Designing a nanobody against a Bacteroidota acyl carrier protein

The site on this acyl carrier protein from Bacteroidota mixes exposed hydrophobic side chains with acidic ones, spread over helices and loops. The chemical problem is to cover the nonpolar surface without stripping water from the neighboring carboxylates and leaving them unpaired.

The target sequence is: MERDELLEMAREEIFDKMHEFNYINNIEVIDDVREDSNLSSDLAMDIFDLLEVLMGIEEKMDIRIPDDVFGDKSVDELTVGIFVDMLYDWFKSK

The starting binder, a nanobody (VHH), is: EVQLVESGGGLVQPGGSLRLSCAASGRTFSDYQVGWFRQAPGKGRELVASISSNGGSTYYPDSVEGRFTISRDNAKRMVYLQMNSLRAEDTAVYYCAAAEAGGYVGAGPYWGQGTQVTVSS

Here is the predicted structure of the unmutated complex.
């Protein structure tokens, strides 16, 4: 699995789970979910939204992602790119 | 630091109602947002209701909107999920989860052990 494949999967999951945010934050197409989008300030995600995205990725890949992959970061410290980088680093370390 | 115990699950007929409870112990429960998740056989967990720490905001996905109601009593350290108009597809293990707003993602939420809800005629 390549980083670009994981990035696209993550963008799709974020877009699919942000149904209400599409109305509030004017996110109408998947291209609006950018690598530099902040999960909190740009995408209005909270911790439960992030958990749902992770659960979607786990289901698609038939894996379990440990709770501690993101270390001491809060949701407002993650962009889509950082989220994917940290998750990808975990995948490569297996 | 926070321990959660679900109760109230059981067998119910389609169209019936159940009320789930989530009892919390440990530190400052009033600082935590709480969600109810469910996991059907062979499927991943999905969020079915959440409530802010002070109870002022609630959220429901379309699949349960209008049928499920989350509420909380911070003095009793309880969160409730009232489930009405139950359908076979609501059959799942239901978990409550608590997470501190602004907390670290790596700490994760605290999870209960789950309570089984079965909707069958």
């Amino acid at each position: 699995m390549e980083r670009d494949e994981l990035l696209e999967m993550a963008r799709e999951e974020i877009f699919d789970k942000m149904h209400e945010f599409n109305y509030i934050n004017n996110i109408e197409v998947i291209d609006d979910v950018r690598e530099d989008s902040n999960l909190s300030s740009d995408l209005a995600m909270d911790i439960f939204d992030l958990l749902e995205v992770l659960m979607g990725i786990e289901e698609k890949m038939d894996i379990r992602i440990p709770d501690d992959v993101f270390g001491d970061k809060s949701v407002d410290e993650l962009t889509v790119g950082i989220f994917v980088d940290m998750l990808y680093d975990w995948f490569k370390s297996k | 630091e926070v321990q959660l115990v679900e109760s109230g699950g059981g067998l119910v007929q389609p169209g019936g109602s159940l009320r789930l409870s989530c009892a919390a112990s440990g530190r400052t429960f009033s600082d935590y947002q709480v969600g109810w998740f469910r996991q059907a056989p062979g499927k991943g967990r999905e969020l079915v209701a959440s409530i802010s720490s002070n109870g002022g905001s609630t959220y429901y996905p379309d699949s349960v909107e209008g049928r499920f109601t989350i509420s909380r009593d911070n003095a009793k350290r309880m969160v409730y999920l009232q489930m009405n108009s139950l359908r076979a597809e609501d059959t799942a293990v239901y978990y409550c989860a608590a997470a501190e707003a602004g907390g670290y993602v790596g700490a994760g939420p605290y999870w209960g052990q789950g309570t089984q809800v079965t909707v069958s005629s």

Every structure and outcome here is a model's prediction, and none comes from experiment. Residues are numbered sequentially along each chain, not by an antibody scheme. Mutations are always in the binder, and each mutant is compared with the parent sequence, the best design so far, which only an improvement replaces.

At the start, binder Q33, F37, S50, A97 and A99 surround target F48, while binder framework residues F37, R45 and W111 cover target M55. In the binder's CDR3, V105 lies against target I47, L50 and F70, and the backbone hydrogen-bonds to target G71 and K73.

1. Should the binder carry P to W at position 109, its affinity is predicted to fall. This CDR3 proline rests against target L51, whereas the tryptophan mutant cannot be placed reliably on the target. The indole may be too large for the space.

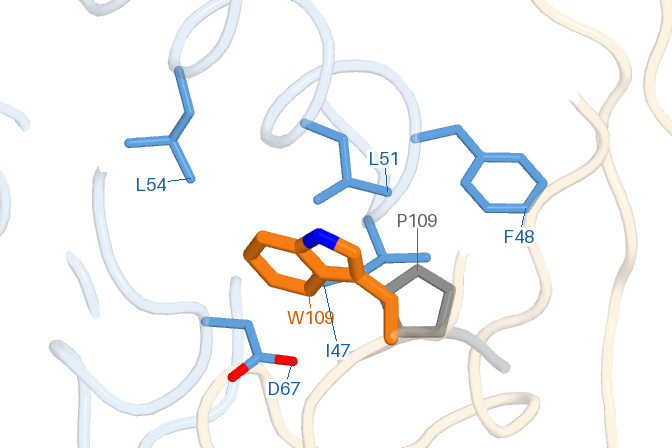
P to W at position 109 near target I47, F48, L51, L54 and D67, with the old side chain gray, the new one orange and target residues blue. Dashes in these pictures mark polar contacts in a single prediction; the description keeps to bonds found in a majority of the models.

2. The likely effect of Y to V at position 59, Y to F at position 104 and A to S at position 107 is that predicted binding gets neither stronger nor weaker. Binder V59 in CDR2 reaches target F21 and Y23, and F104 adds target K73 to its contact with D72. Binder S107 finds no lasting partner. The added contacts bring no net benefit.

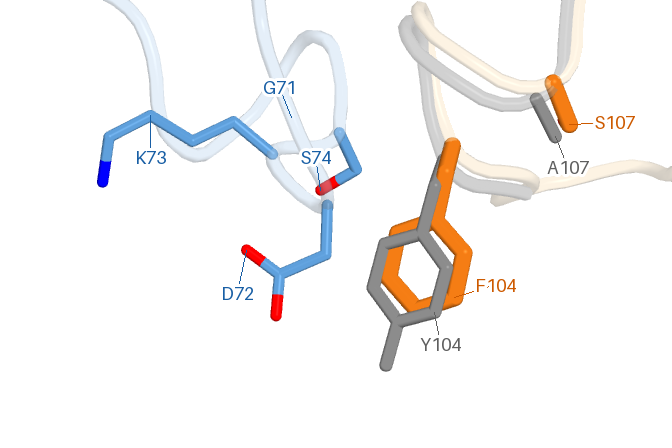
Y to F at position 104 and A to S at position 107, beside target G71, D72, K73 and S74.

3. Taken on its own, Y to F at position 59 appears binding-neutral in the model. The tyrosine only grazes target E20, and the phenylalanine leans on target F21 instead. The hydroxyl therefore seems dispensable in this parent sequence.

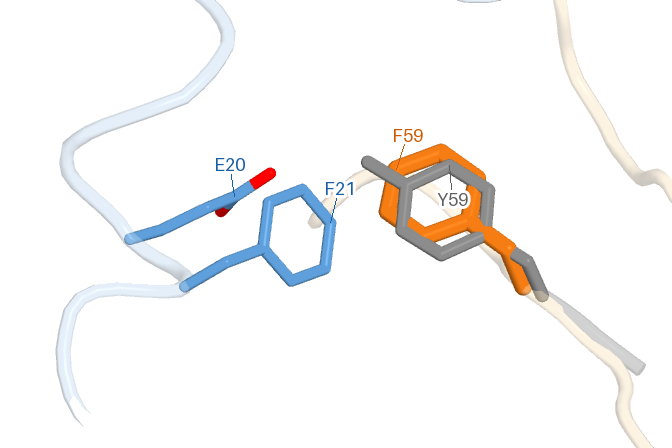
Y to F at position 59, with target E20 and F21.

4. Should the binder carry A to V at position 99, V to L at position 105 and A to Q at position 107, its affinity is expected to hold steady. Binder V99 touches target I47 as well as F48, and L105 keeps the valine's contacts while adding packing against target K73. Binder Q107 makes no stable contact. Slightly larger aliphatic groups seem tolerated in this combination.

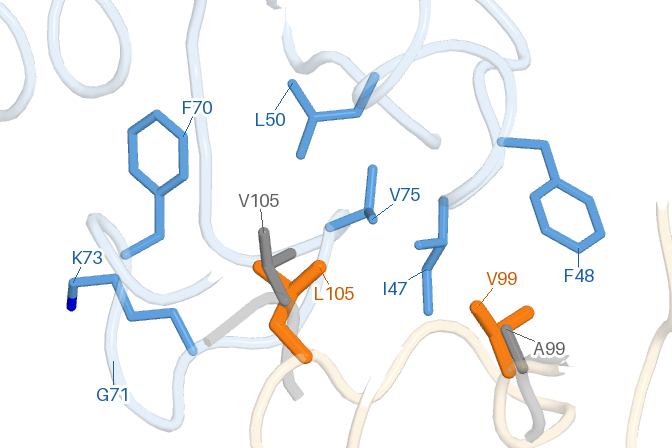
V to L at position 105 and A to V at position 99, among target I47, F48, L50, F70 and K73.

5. The likely effect of Q to Y at position 33, A to S at position 99 and Y to G at position 104 is that predicted binding gets much weaker. In the parent sequence, Q33 and A99 flank target F48 and Y104 lies on target D72. The mutant has no dependable binding geometry. Disturbed packing around F48 is plausible, but no single mutation can be blamed.

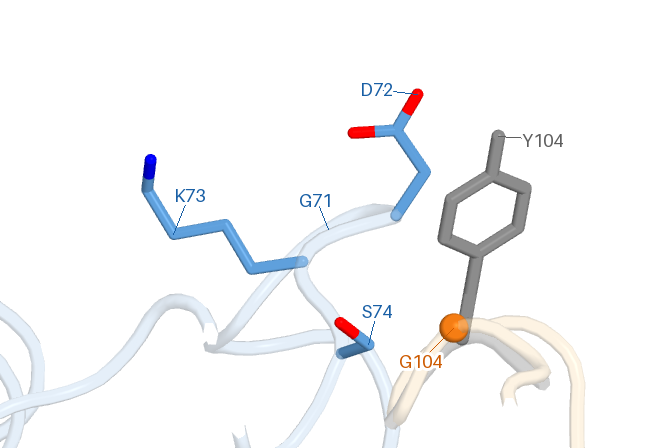
Y to G at position 104, beside target G71, D72, K73 and S74.

6. Taken on its own, P to L at position 109 appears to favor binding strongly in the model. Leucine keeps the contact with target L51 and extends to D67. Elsewhere, binder W111 gains a hydrogen bond to target D67, and binder R45 forms a salt bridge with target E58, although it also nears the like-charged R64. Binder V105 loses target V75. A flexible aliphatic residue probably lets CDR3 and the framework settle better than the rigid proline does. This mutant becomes the parent sequence.

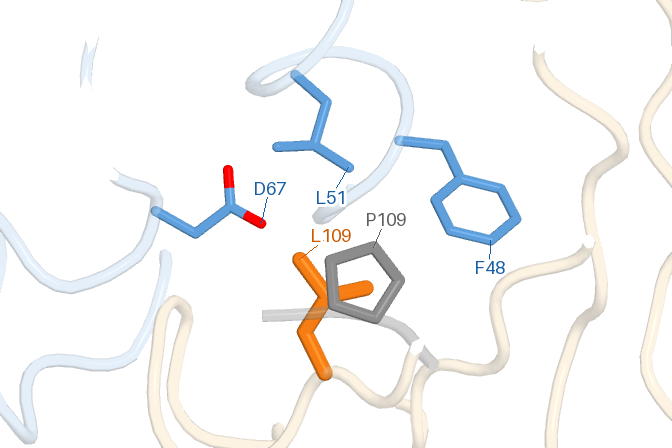
P to L at position 109, with target F48, L51 and D67.

7. Should the binder carry A to T at position 107, its affinity is predicted to stay about level. Alanine only brushes target G71 and D72, while threonine packs against G71 and hydrogen-bonds to its backbone. Binder Q33 meanwhile loses a hydrogen bond to target D46, so gain and loss may cancel.

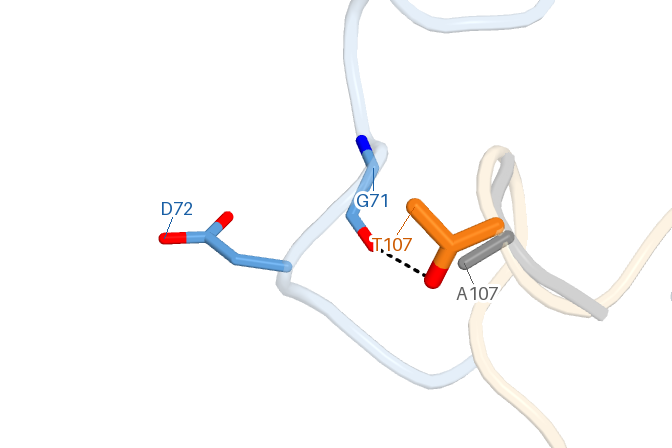
A to T at position 107, with target G71 and D72.

8. The likely effect of Y to R at position 59, Y to F at position 104 and A to G at position 107 is that computed binding gets weaker. Binder R59 forms salt bridges with target D46 and D49, but F104 retains only target K73 and G107 has no steady partner. The binder shifts, separating its R45 from target E58 and its L109 from target D67. The new ion pairs apparently do not repay these losses.

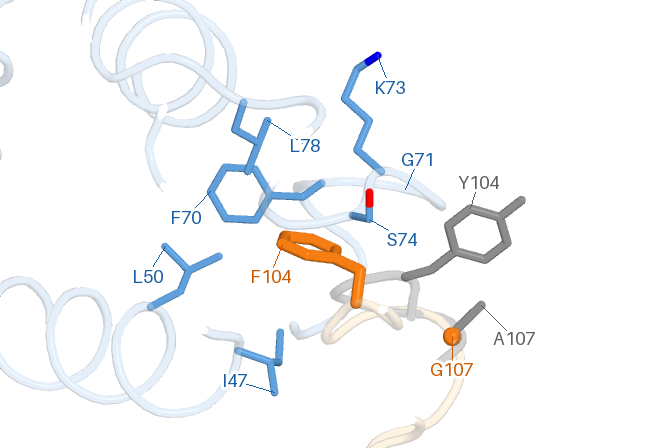
Y to F at position 104 and A to G at position 107, near target I47, F70, G71, K73 and S74.

9. Taken together, G to P at position 35, Y to R at position 59 and L to N at position 109 appear to disfavor binding strongly in the model. No trustworthy complex emerges, so the new contacts are unknown. Asparagine may be too polar to replace leucine against target L51, and proline may distort the binder's backbone near target F48.

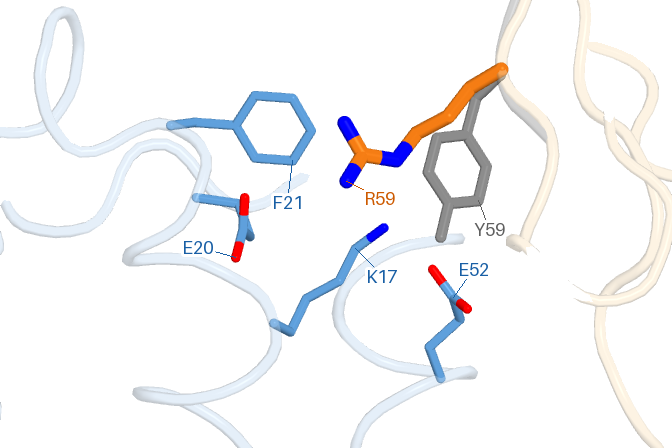
Y to R at position 59, laid onto the parent sequence's pose, with target K17, E20, F21 and E52.

10. Should the binder carry Q to R at position 33, its affinity is predicted to fall sharply. This CDR1 residue still touches target F48, and its hydrogen bond to target D46 becomes a salt bridge, while binder L109 loses target D67. These contacts hardly explain so large a drop, but they show that pairing opposite charges guarantees nothing.

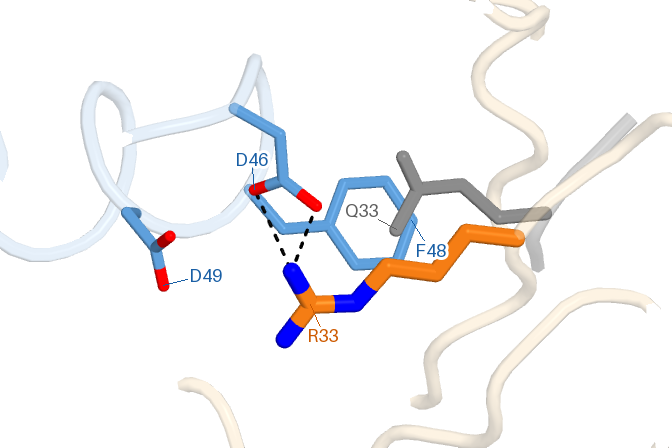
Q to R at position 33, with target D46, F48 and D49.

11. The likely effect of G to Q at position 35, G to M at position 103 and G to F at position 106 is that modelled binding gets weaker. Where the glycines made little contact, Q35 meets target F48, M103 meets target I47, and F106 spreads over target I47, L50, L54, D67 and F70. However, the binder moves, and its Q33, S50 and A99 lose contacts with target D46, F48 and I47, respectively. The added bulk may displace existing packing.

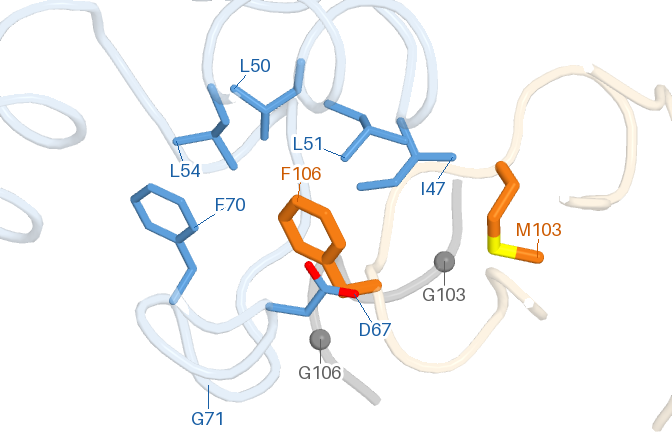
G to F at position 106 and G to M at position 103, among target I47, L50, L54, D67 and F70.

12. Taken as a set, A to F at position 99, Y to G at position 104 and A to T at position 107 appear to favor binding in the model. Binder F99 lies against target I47, and G104 gives up the tyrosine's packing on the target loop. The backbones of binder G106 and T107 now hydrogen-bond to target G71, suggesting a closer fit between the loops. T107 alone was neutral, so the gain seems to need at least one of the other mutations. All three enter the parent sequence.

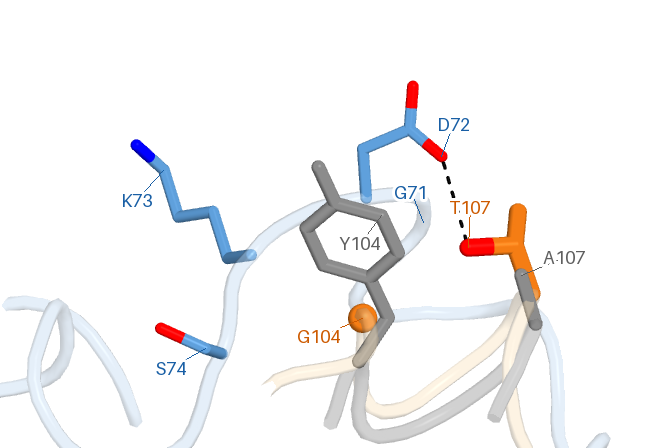
Y to G at position 104 and A to T at position 107, beside target G71, D72, K73 and S74.

13. Should the binder carry Q to L at position 33, S to K at position 50 and A to V at position 97, its affinity is expected to hold steady. All three new side chains touch target F48, and binder K50 adds salt bridges with target D46 and D49. The contacts do not reveal why this complementary chemistry yields no gain.

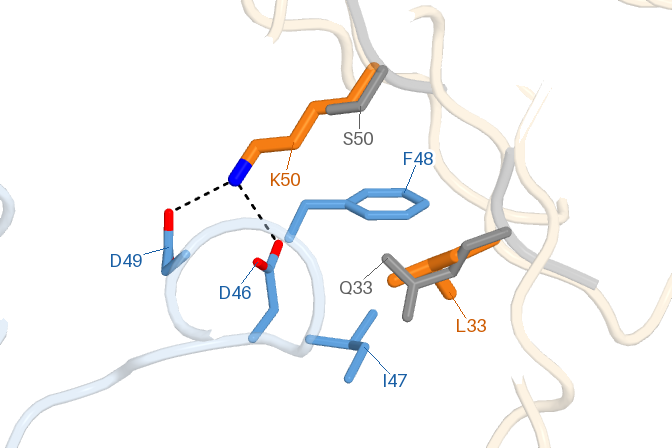
Q to L at position 33 and S to K at position 50, with target D46, I47, F48 and D49.

14. The likely effect of A to V at position 97 is that predicted binding gets neither stronger nor weaker. Valine reaches target F48, which alanine scarcely met, and binder L109 picks up target I47. There seems to be room for valine, but filling it is not enough.

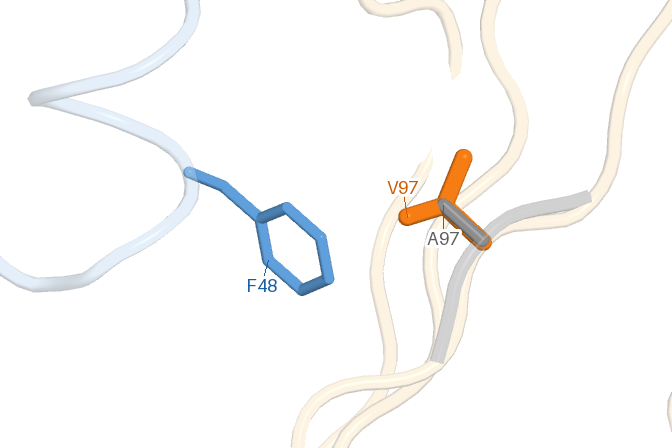
A to V at position 97, with target F48.

15. Taken on its own, S to A at position 53 appears binding-neutral in the model. Neither residue at this CDR2 position keeps contact with the target, so removing the hydroxyl presumably costs the interface nothing.

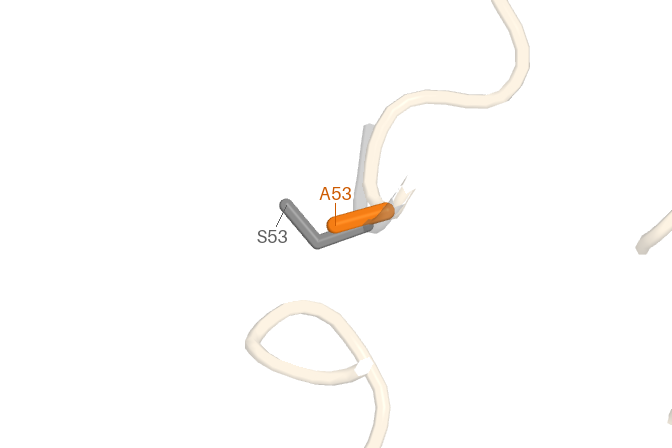
S to A at position 53, with no target residue close enough to be drawn.

16. Should the binder carry G to A at position 35, S to K at position 50 and A to V at position 97, its affinity is predicted to rise. Binder A35 and V97 close in on target F48, and K50 pairs with target D46 and D49, although binder Y59 loses a hydrogen bond to target K17. Mutant 13 also had K50 and V97, so the difference lies in adding A35, keeping Q33, or both. The alanine methyl may fill a small gap beside the ring. This mutant becomes the parent sequence.

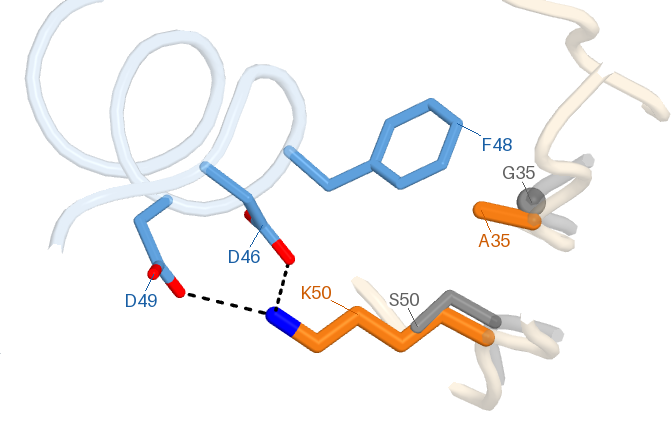
S to K at position 50 and G to A at position 35, with target D46, F48 and D49.

17. The likely effect of A to V at position 35 is that computed binding gets much weaker. Valine still touches target F48, but binder F37 and V97 lose that ring, and binder K50 loses its salt bridge with target D49. The branched side chain probably overfills the pocket and pushes F48 away.

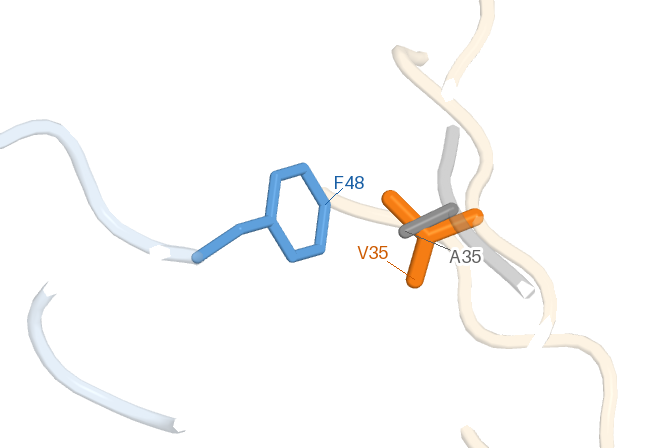
A to V at position 35, with target F48.

18. Taken on its own, L to F at position 109 appears to disfavor binding in the model. Phenylalanine keeps target I47 and L51, adds F48, and trades packing on D67 for a backbone hydrogen bond. Binder R45, however, parts from target E58 and R64. As with tryptophan, an aromatic ring may be too bulky here.

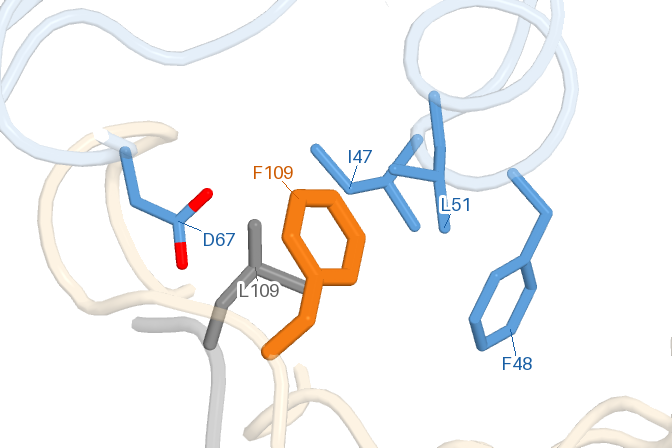
L to F at position 109, with target I47, F48, L51 and D67.

19. Should the binder carry G to L at position 104, G to A at position 106 and L to N at position 109, its affinity is predicted to fall steeply. The parent sequence uses G106 to hydrogen-bond to target G71 and L109 to cover target I47, L51 and D67, whereas the mutant finds no reliable placement. N109 also appeared in mutant 9, which casts suspicion on it without isolating it.

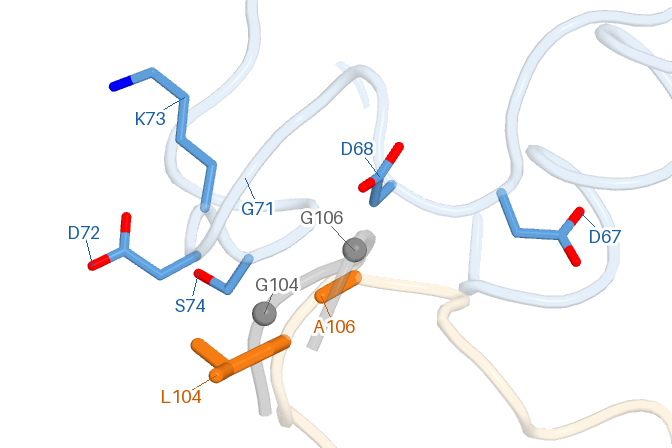
G to L at position 104 and G to A at position 106, near target D67, D68, G71, D72, K73 and S74.

The best design overall is mutant 16, which is predicted to bind far better than the start and has a confidently modelled interface. It carries A35, K50, V97, F99, G104, T107 and L109.

Its sequence is: EVQLVESGGGLVQPGGSLRLSCAASGRTFSDYQVAWFRQAPGKGRELVAKISSNGGSTYYPDSVEGRFTISRDNAKRMVYLQMNSLRAEDTAVYYCVAFEAGGGVGTGLYWGQGTQVTVSS

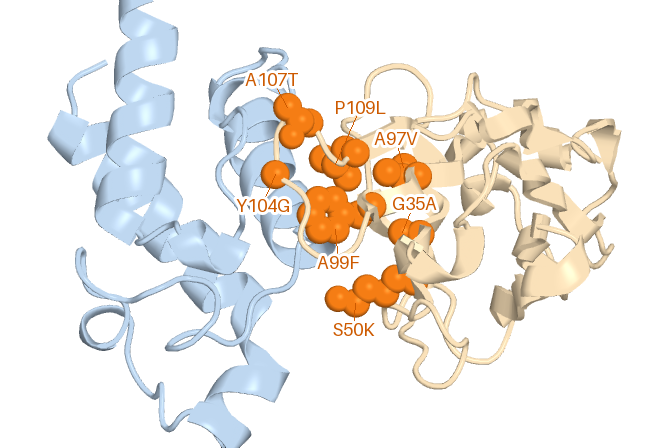
The whole final complex, with the target pale blue, the binder pale orange and side chains that differ from the start as orange spheres.

The predictions favor a snug, largely nonpolar pocket for target F48, lined by binder Q33, A35, F37, V97 and F99, with K50 reaching the adjacent target D46 and D49. At binder position 109 they favor leucine, the clearest gain from a single mutation, against target I47, L51 and D67. They also favor a CDR3 with an aliphatic residue at 105 and a backbone that can hydrogen-bond to target G71 and K73, supported by framework R45 and W111 against target M55, E58 and D67.

They disfavor aromatic rings at binder position 109, valine in place of alanine at 35, and arginine at 33. Less certainly, because these come only in combinations, they disfavor asparagine at 109 and replacing G106. Extra contacts at binder position 59 bring no predicted gain, and new contacts generally seem worth having only when the existing fit survives them.